The target was an SCP2 domain-containing protein from a Gammaproteobacteria bacterium. Its site was a largely hydrophobic patch of helices, a strand and adjoining loops, with several charged residues among them. The binder was a nanobody (VHH). All structures and outcomes here were computed, so statements about binding describe the quality of a predicted interface and were never tested by experiment.

Target sequence: MNTLIERLNADDMLSRHGAYYTTQIAIVSGDDTTCFDIKEGKISRLDSESPDGGFSLIGSRDAWDRYCADVPPPEFNELGAMLGTGHVTVKGEMSVMQSNFMFVRRLVELWREDRIEVQRGHNK

Starting nanobody: QVQLQESGGGLVQAGGSLRLTCALSERNSSIYTLGWFRQPPGKEREFVASLNLFADTTHYTDSVKGRFTISRDNAENTLYLQMNSLKTEDTAVYYCAALSAAGYGDPETKWYWGQGTQVTVSS

Here is the predicted structure of the unmutated complex.
């Protein structure tokens, strides 16, 4: 968890795209929610299941697990594909997501990388 | 409320082409995905192609890549599916679809569906 937040704040693309981005974003995987607070690109974890004034990316555990696979299937191989097929849906302020989709896409990619590394640790 | 009306289906020989058109009855600012699904005879409805409005990116099921092209009119009320090199396996009822974000006060993400248009590909 600290490793994810440290990686997010160290990422040059998130820093460049996020300089004027202030919102809250949740990734909802079945019953599990990871909620982020973003203040001018600085990212922290919230102990909340619902973003205030932002948006949630909602998918089943199976959908996110397929996205996090080593070789994701075509409908699950990137955020845009999952949004386009409805495997991931949006709740909340769509205009906030639309205003900085590059930040959102990179955030989800780094979240994916963190999940893969945790899973490899469990598998040893 | 978004209403979707497909047209352009019909009977075509294998190797032929069809262009499906979907008219949307109104703009809805919460729509972020437009797409086409199909239901082959005796099978469940399956994904064909989508257009993601966040990045204007397209996605296709593997069996149609290189043959089908999804696009929309710059007026934003019409979605197209250009279908080339048609195969008998493409025979299905084709549905236009739109997906909306759930908003404040209205808690539901919602797929909007057209009535479908029949495409029949003969050998």
């Amino acid at each position: 968890m600290n490793t994810l937040i440290e990686r997010l704040n160290a990422d040059d693309m998130l820093s460049r795209h996020g300089a004027y981005y202030t919102t809250q974003i949740a990734i909802v995987s079945g019953d599990d929610t990871t909620c982020f607070d973003i203040k001018e690109g600085k990212i922290s974890r919230l102990d909340s299941e619902s973003p205030d004034g932002g948006f949630s990316l909602i998918g089943s555990r199976d959908a996110w697990d397929r996205y996090c696979a080593d070789v994701p299937p075509p409908e699950f191989n990137e955020l845009g594909a999952m949004l386009g097929t409805g495997h991931v849906t949006v709740k909340g302020e769509m205009s906030v997501m639309q205003s900085n989709f590059m930040f959102v896409r990179r955030l989800v990619e780094l979240w994916r990388e963190d999940r893969i590394e945790v899973q490899r640790g469990h598998n040893k | 409320q978004v209403q979707l009306q497909e047209s352009g289906g019909g009977l075509v020989q294998a190797g032929g082409s069809l262009r499906l058109t979907c008219a949307l009855s109104e703009r809805n600012s919460s729509i972020y995905t437009l797409g086409w699904f199909r239901q082959p005879p005796g099978k469940e409805r399956e994904f064909v192609a989508s257009l993601n409005l966040f990045a204007d990116t397209t996605h296709y099921t593997d069996s149609v890549k290189g043959r089908f092209t999804i696009s929309r009119d710059n007026a934003e009320n019409t979605l197209y599916l250009q279908m080339n090199s048609l195969k008998t396996e493409d025979t299905a009822v084709y549905y236009c679809a739109a997906l909306s974000a759930a908003g404040y006060g209205d808690p539901e993400t919602k797929w909007y569906w057209g009535q479908g248009t029949q495409v029949t590909v003969s050998s």

Residues were numbered sequentially along each chain, without an antibody numbering scheme. The site ran from target Pro74 to Arg105, with the strand at Thr89 to Lys91. Each round made one mutation in the working design, the best so far, and was compared with it.

Round 1 tried F54L in CDR2, where the binder's Phe54 lay against target Leu83, Val90, Met94, Met97, Gln98 and Phe101. Predicted binding was much weaker, and Phe54 stayed. Leucine kept the rest of these contacts but no longer reached Leu83 or Val90, which suggested that it filled the hydrophobic patch less completely than the ring.

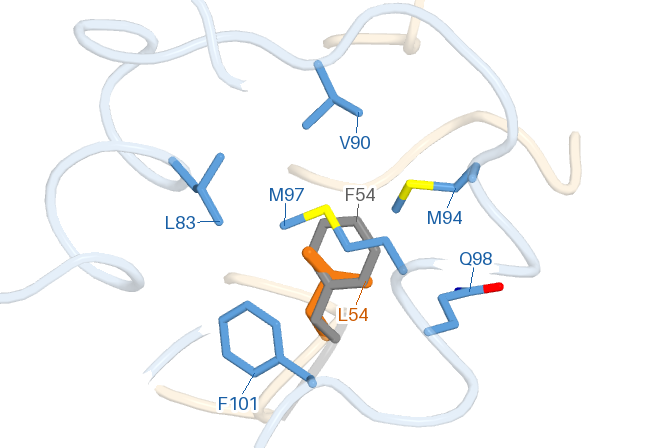
F54L beside target Leu83, Val90, Met94, Met97, Gln98 and Phe101, with the old side chain gray, the new one orange and the target's residues blue. Only one of the repeated predictions is pictured each time, with dashes for its possible hydrogen bonds; some don't hold up in repeat predictions, and the text doesn't count them.

Round 2 made H59S, also in CDR2. His59 touched target Glu78, Gly80 and Ala81 and hydrogen bonded to the backbone of the latter two. The variant ranked about the same and was not adopted. Serine touched only Ala81, but binder Asn52 settled against target Gly80 and Leu83, perhaps offsetting the loss.

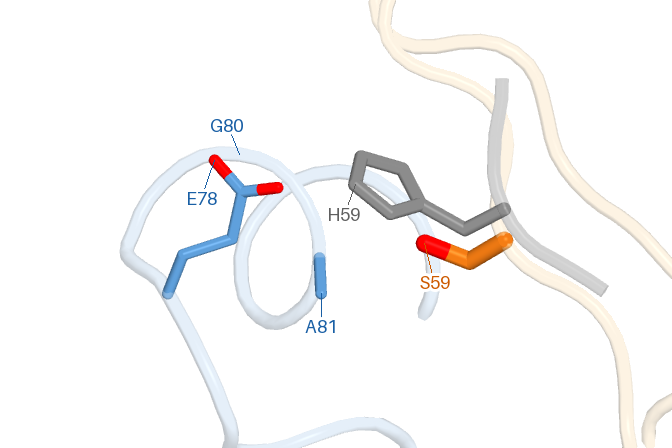
H59S with target Glu78, Gly80 and Ala81.

In round 3, A101L enlarged a CDR3 alanine that rested on target Val90 and Met94. It scored far below the working design and was dropped. The nanobody could no longer be placed reliably on the target. A likely explanation was that a space suited to a methyl group could not take a branched side chain.

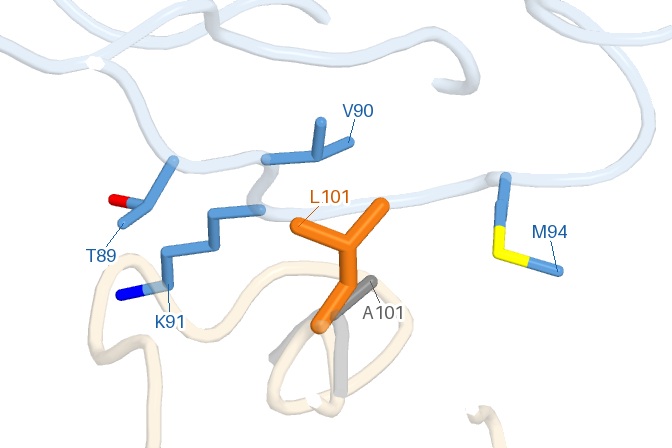
A101L laid onto the earlier design's pose, near target Thr89, Val90, Lys91 and Met94.

Round 4 tested F54G, removing the CDR2 ring that spanned the target patch from Leu83 to Phe101. Predicted affinity was far lower, so Phe54 was retained. No dependable binding mode emerged. Glycine offered no side chain to bury against the patch and may also have loosened the loop.

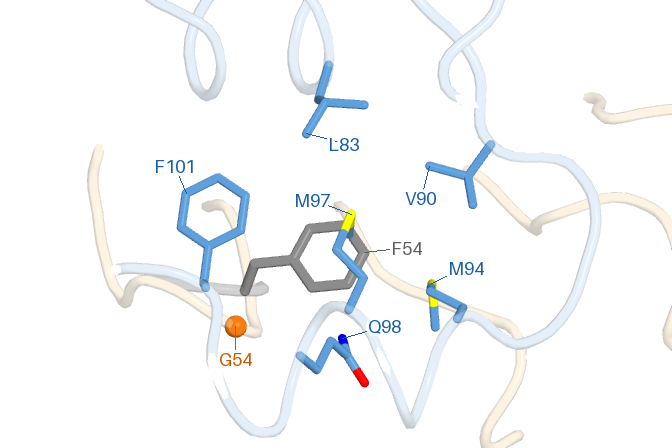
F54G with target Leu83, Val90, Met94, Met97, Gln98 and Phe101.

Round 5 brought S30R to CDR1, where Ser30 only grazed target Met94. The variant ranked far worse and was discarded. Its placement was uncertain, so contacts could not explain the result, though a long, charged side chain may have been hard to fit beside the methionine.

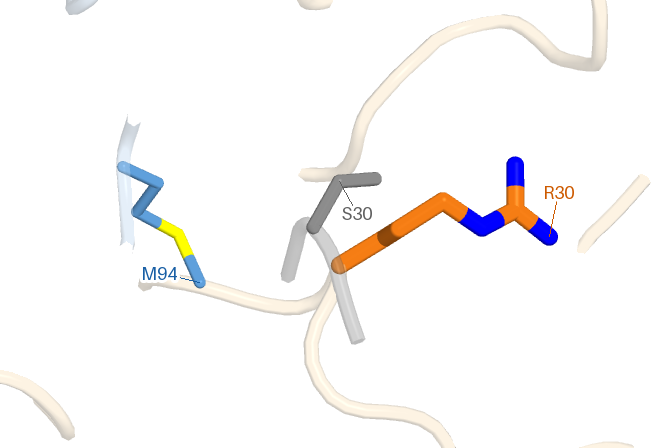
S30R laid onto the earlier design's pose, beside target Met94.

The mutation in round 6 was F54W, exchanging the ring that met target Leu83, Met94, Phe101 and their neighbours for an indole. This design was predicted to bind much worse and was set aside. The model gave no trustworthy complex. Aromatic character alone was evidently insufficient, and the larger ring probably did not fit.

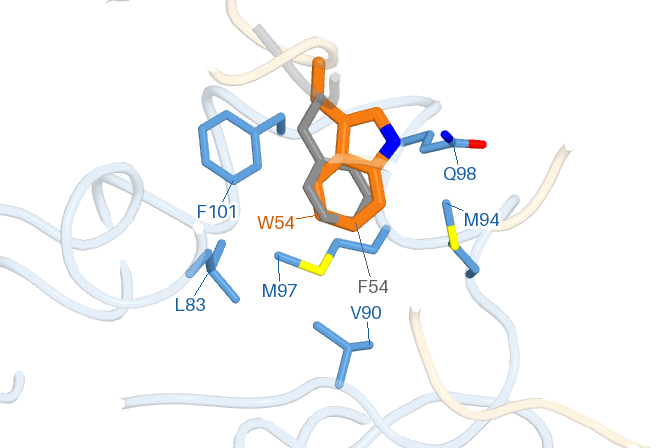
F54W among target Leu83, Val90, Met94, Met97, Gln98 and Phe101.

Round 7 introduced L99F in CDR3, where Leu99 made glancing contact with target Leu83, Gly86 and Thr89. It scored far below the working design, which kept its leucine. No reliable arrangement of the two proteins was found. Light contact did not necessarily mean spare room, and the rigid ring may have crowded the target or the binder's own loops.

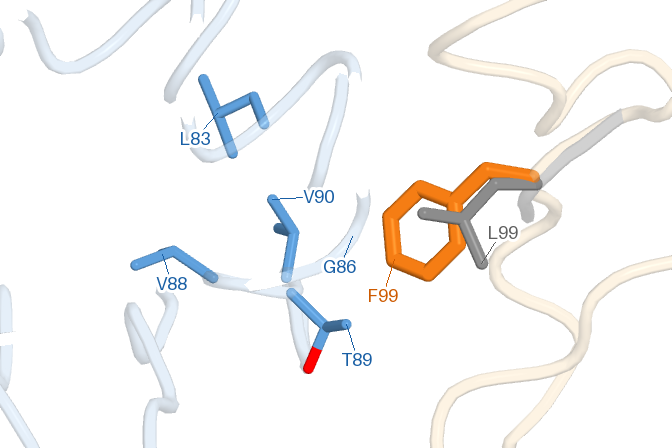
L99F laid onto the earlier design's pose, with target Leu83, Gly86, Val88, Thr89 and Val90.

Round 8 made T109A at a CDR3 threonine that leaned on target Thr89. Predicted binding was stronger, and the mutation entered the working design. Alanine still touched Thr89, while binder Tyr104 lost its hydrogen bond to the backbone of target Gly54. These contacts did not explain the gain, although a smaller side chain may have sat more easily against the strand.

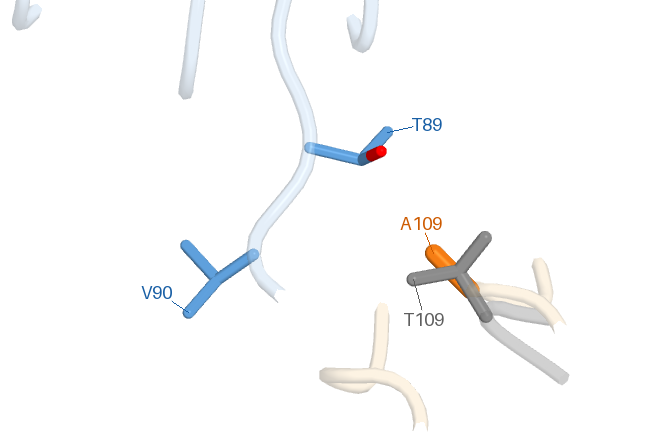
T109A next to target Thr89 and Val90.

In round 9, F54Q put an amide in place of the ring lying on target Met94, Met97, Phe101 and the surrounding patch. The variant ranked far worse than the working design and was rejected. Its position on the target was unresolved. A flexible, polar side chain was presumably a poor partner for so nonpolar a surface.

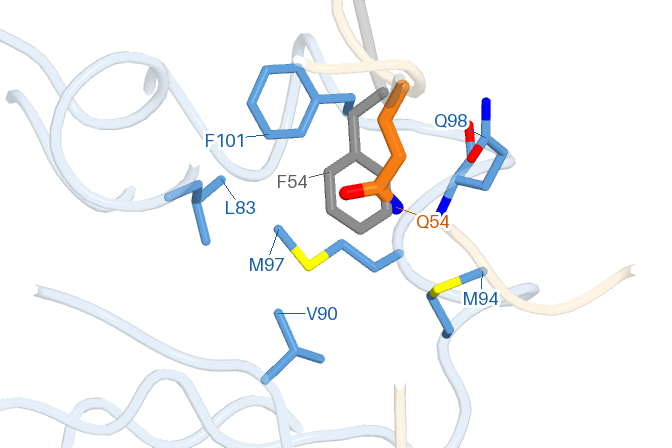
F54Q laid onto the earlier design's pose, with target Leu83, Val90, Met94, Met97, Gln98 and Phe101.

Round 10 tried A102L in CDR3. Ala102 formed backbone-to-backbone hydrogen bonds with target Val90 and Gly92 and rested against Lys91. Predicted affinity was much lower, and the alanine remained. The complex could not be modelled with confidence. Backbone pairing requires a close approach, which the bulkier leucine may have prevented.

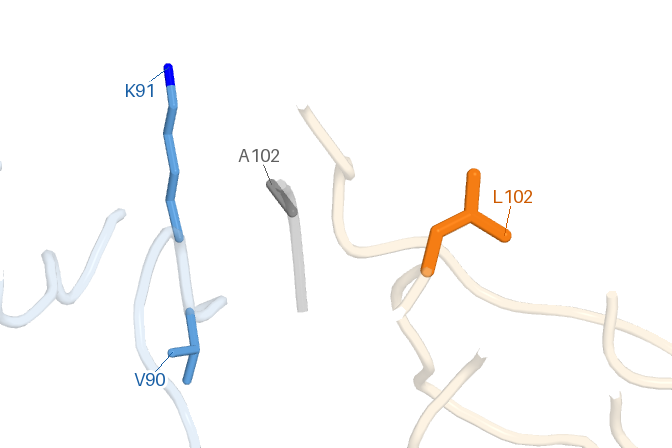
A102L laid onto the earlier design's pose, beside target Val90 and Lys91.

Round 11 tested Y104F, removing the hydroxyl from a CDR3 tyrosine that by then only brushed target Glu93. Predicted binding was essentially unchanged, and Tyr104 was left in place. Phenylalanine made no consistent contact with the target, suggesting that the hydroxyl had been contributing little.

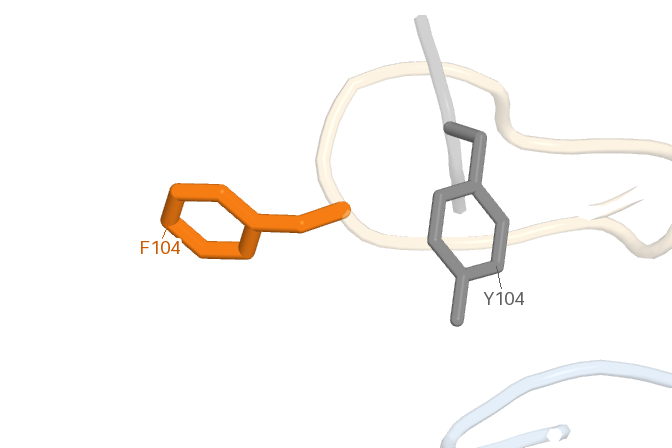
Y104F with the old binder laid onto the new pose and no target residue close enough to be drawn.

Round 12 made N52L in CDR2, where Asn52 lightly touched target Gly80, Leu83 and Phe101. The variant scored above the working design and replaced it, carrying T109A along. Leucine nestled against Gly80 and Leu83, while binder Phe54 lost contact with target Leu83, Val90 and Met94. Trading a polar amide for a hydrocarbon of similar size probably suited this surface well enough to outweigh that shift.

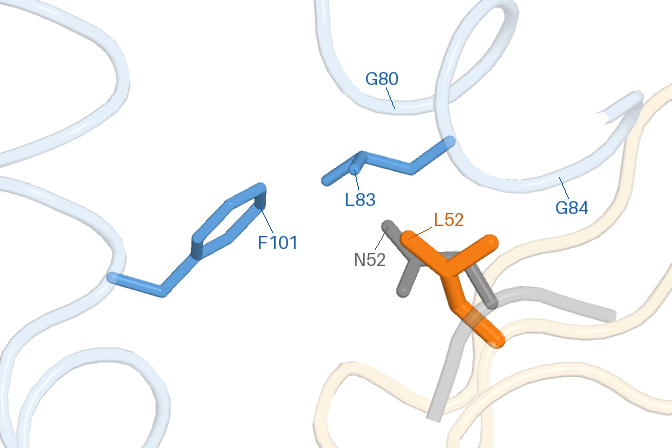
N52L with target Gly80, Leu83, Gly84 and Phe101.

In round 13, A55D placed a carboxylate at a CDR2 position where alanine touched target Phe101. Predicted affinity was higher, and the working design became N52L/A55D/T109A. Aspartate kept the Phe101 contact, and binder Phe54 regained target Leu83 and Met94. That restored packing may have helped. Attraction to nearby target Arg105 was also plausible, although no salt bridge was seen.

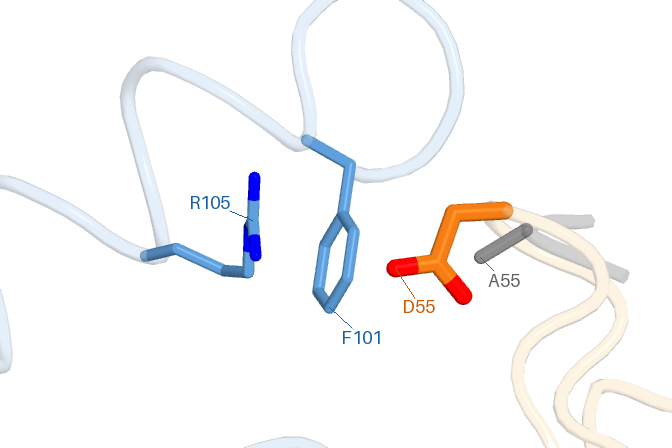
A55D with target Phe101 and Arg105.

Round 14 tried L99H at the CDR3 leucine that skimmed target Leu83, Gly86 and Thr89. The variant was predicted to bind worse and was not kept. Histidine lay against Thr89, but binder Tyr32 and Thr33 lost their hydrogen bonds to the backbone of target Val90 and Leu83, respectively, and binder Phe54 slipped off Leu83. Together with L99F, this suggested that a ring here, polar or not, disturbed the seating of the neighbouring loops.

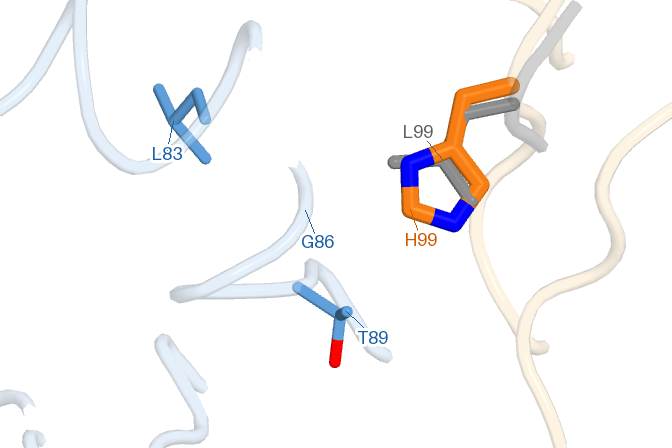
L99H beside target Leu83, Gly86 and Thr89.

Round 15 introduced Y104P, where the CDR3 tyrosine made only faint contact with target Gly92 and Glu93. It ranked about level with the working design, which stayed as it was. Proline had no lasting target contact. As with Y104F, the position appeared to matter little to the interface.

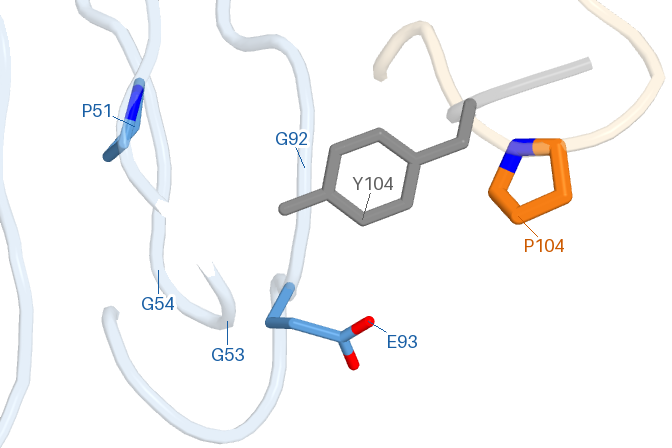
Y104P with target Pro51, Gly53, Gly54, Gly92 and Glu93.

The best design overall was N52L/A55D/T109A. It ranked far better than the starting nanobody, and its interface was predicted with confidence.

Final nanobody: QVQLQESGGGLVQAGGSLRLTCALSERNSSIYTLGWFRQPPGKEREFVASLLLFDDTTHYTDSVKGRFTISRDNAENTLYLQMNSLKTEDTAVYYCAALSAAGYGDPEAKWYWGQGTQVTVSS

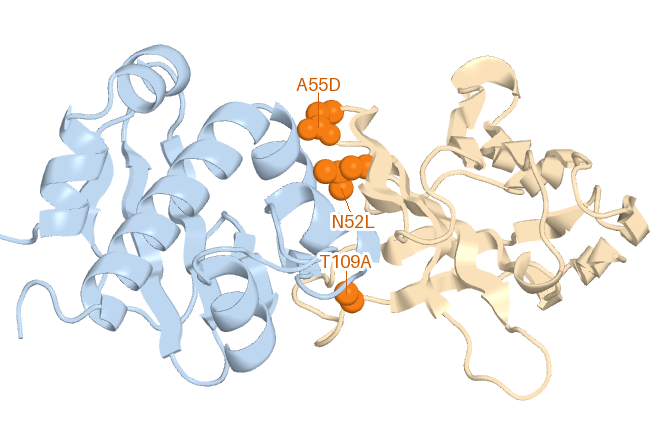
The whole final complex, with the target pale blue, the binder pale orange and the side chains that differ from the start as orange spheres.

The predictions favored a binder that covered the target's hydrophobic helices and lay close along its strand. In CDR2, that meant phenylalanine at 54 against target Leu83, Met94, Met97, Gln98 and Phe101, supported by a nonpolar leucine at 52 and an aspartate at 55. In CDR3, it meant small alanines at 101, 102 and 109, with Ala102 pairing with the target backbone, and leucine at 99. Binder Tyr32 and Thr33 supplied further hydrogen bonds to the target backbone, and binder Phe47, Ser50 and Trp111 added packing, though none of these was varied. Binder positions 59 and 104 tolerated the mutations tried without gaining from them. The predictions disfavored a smaller, larger or polar replacement for Phe54, leucine's bulk at 101 or 102, a ring at 99 and arginine at 30.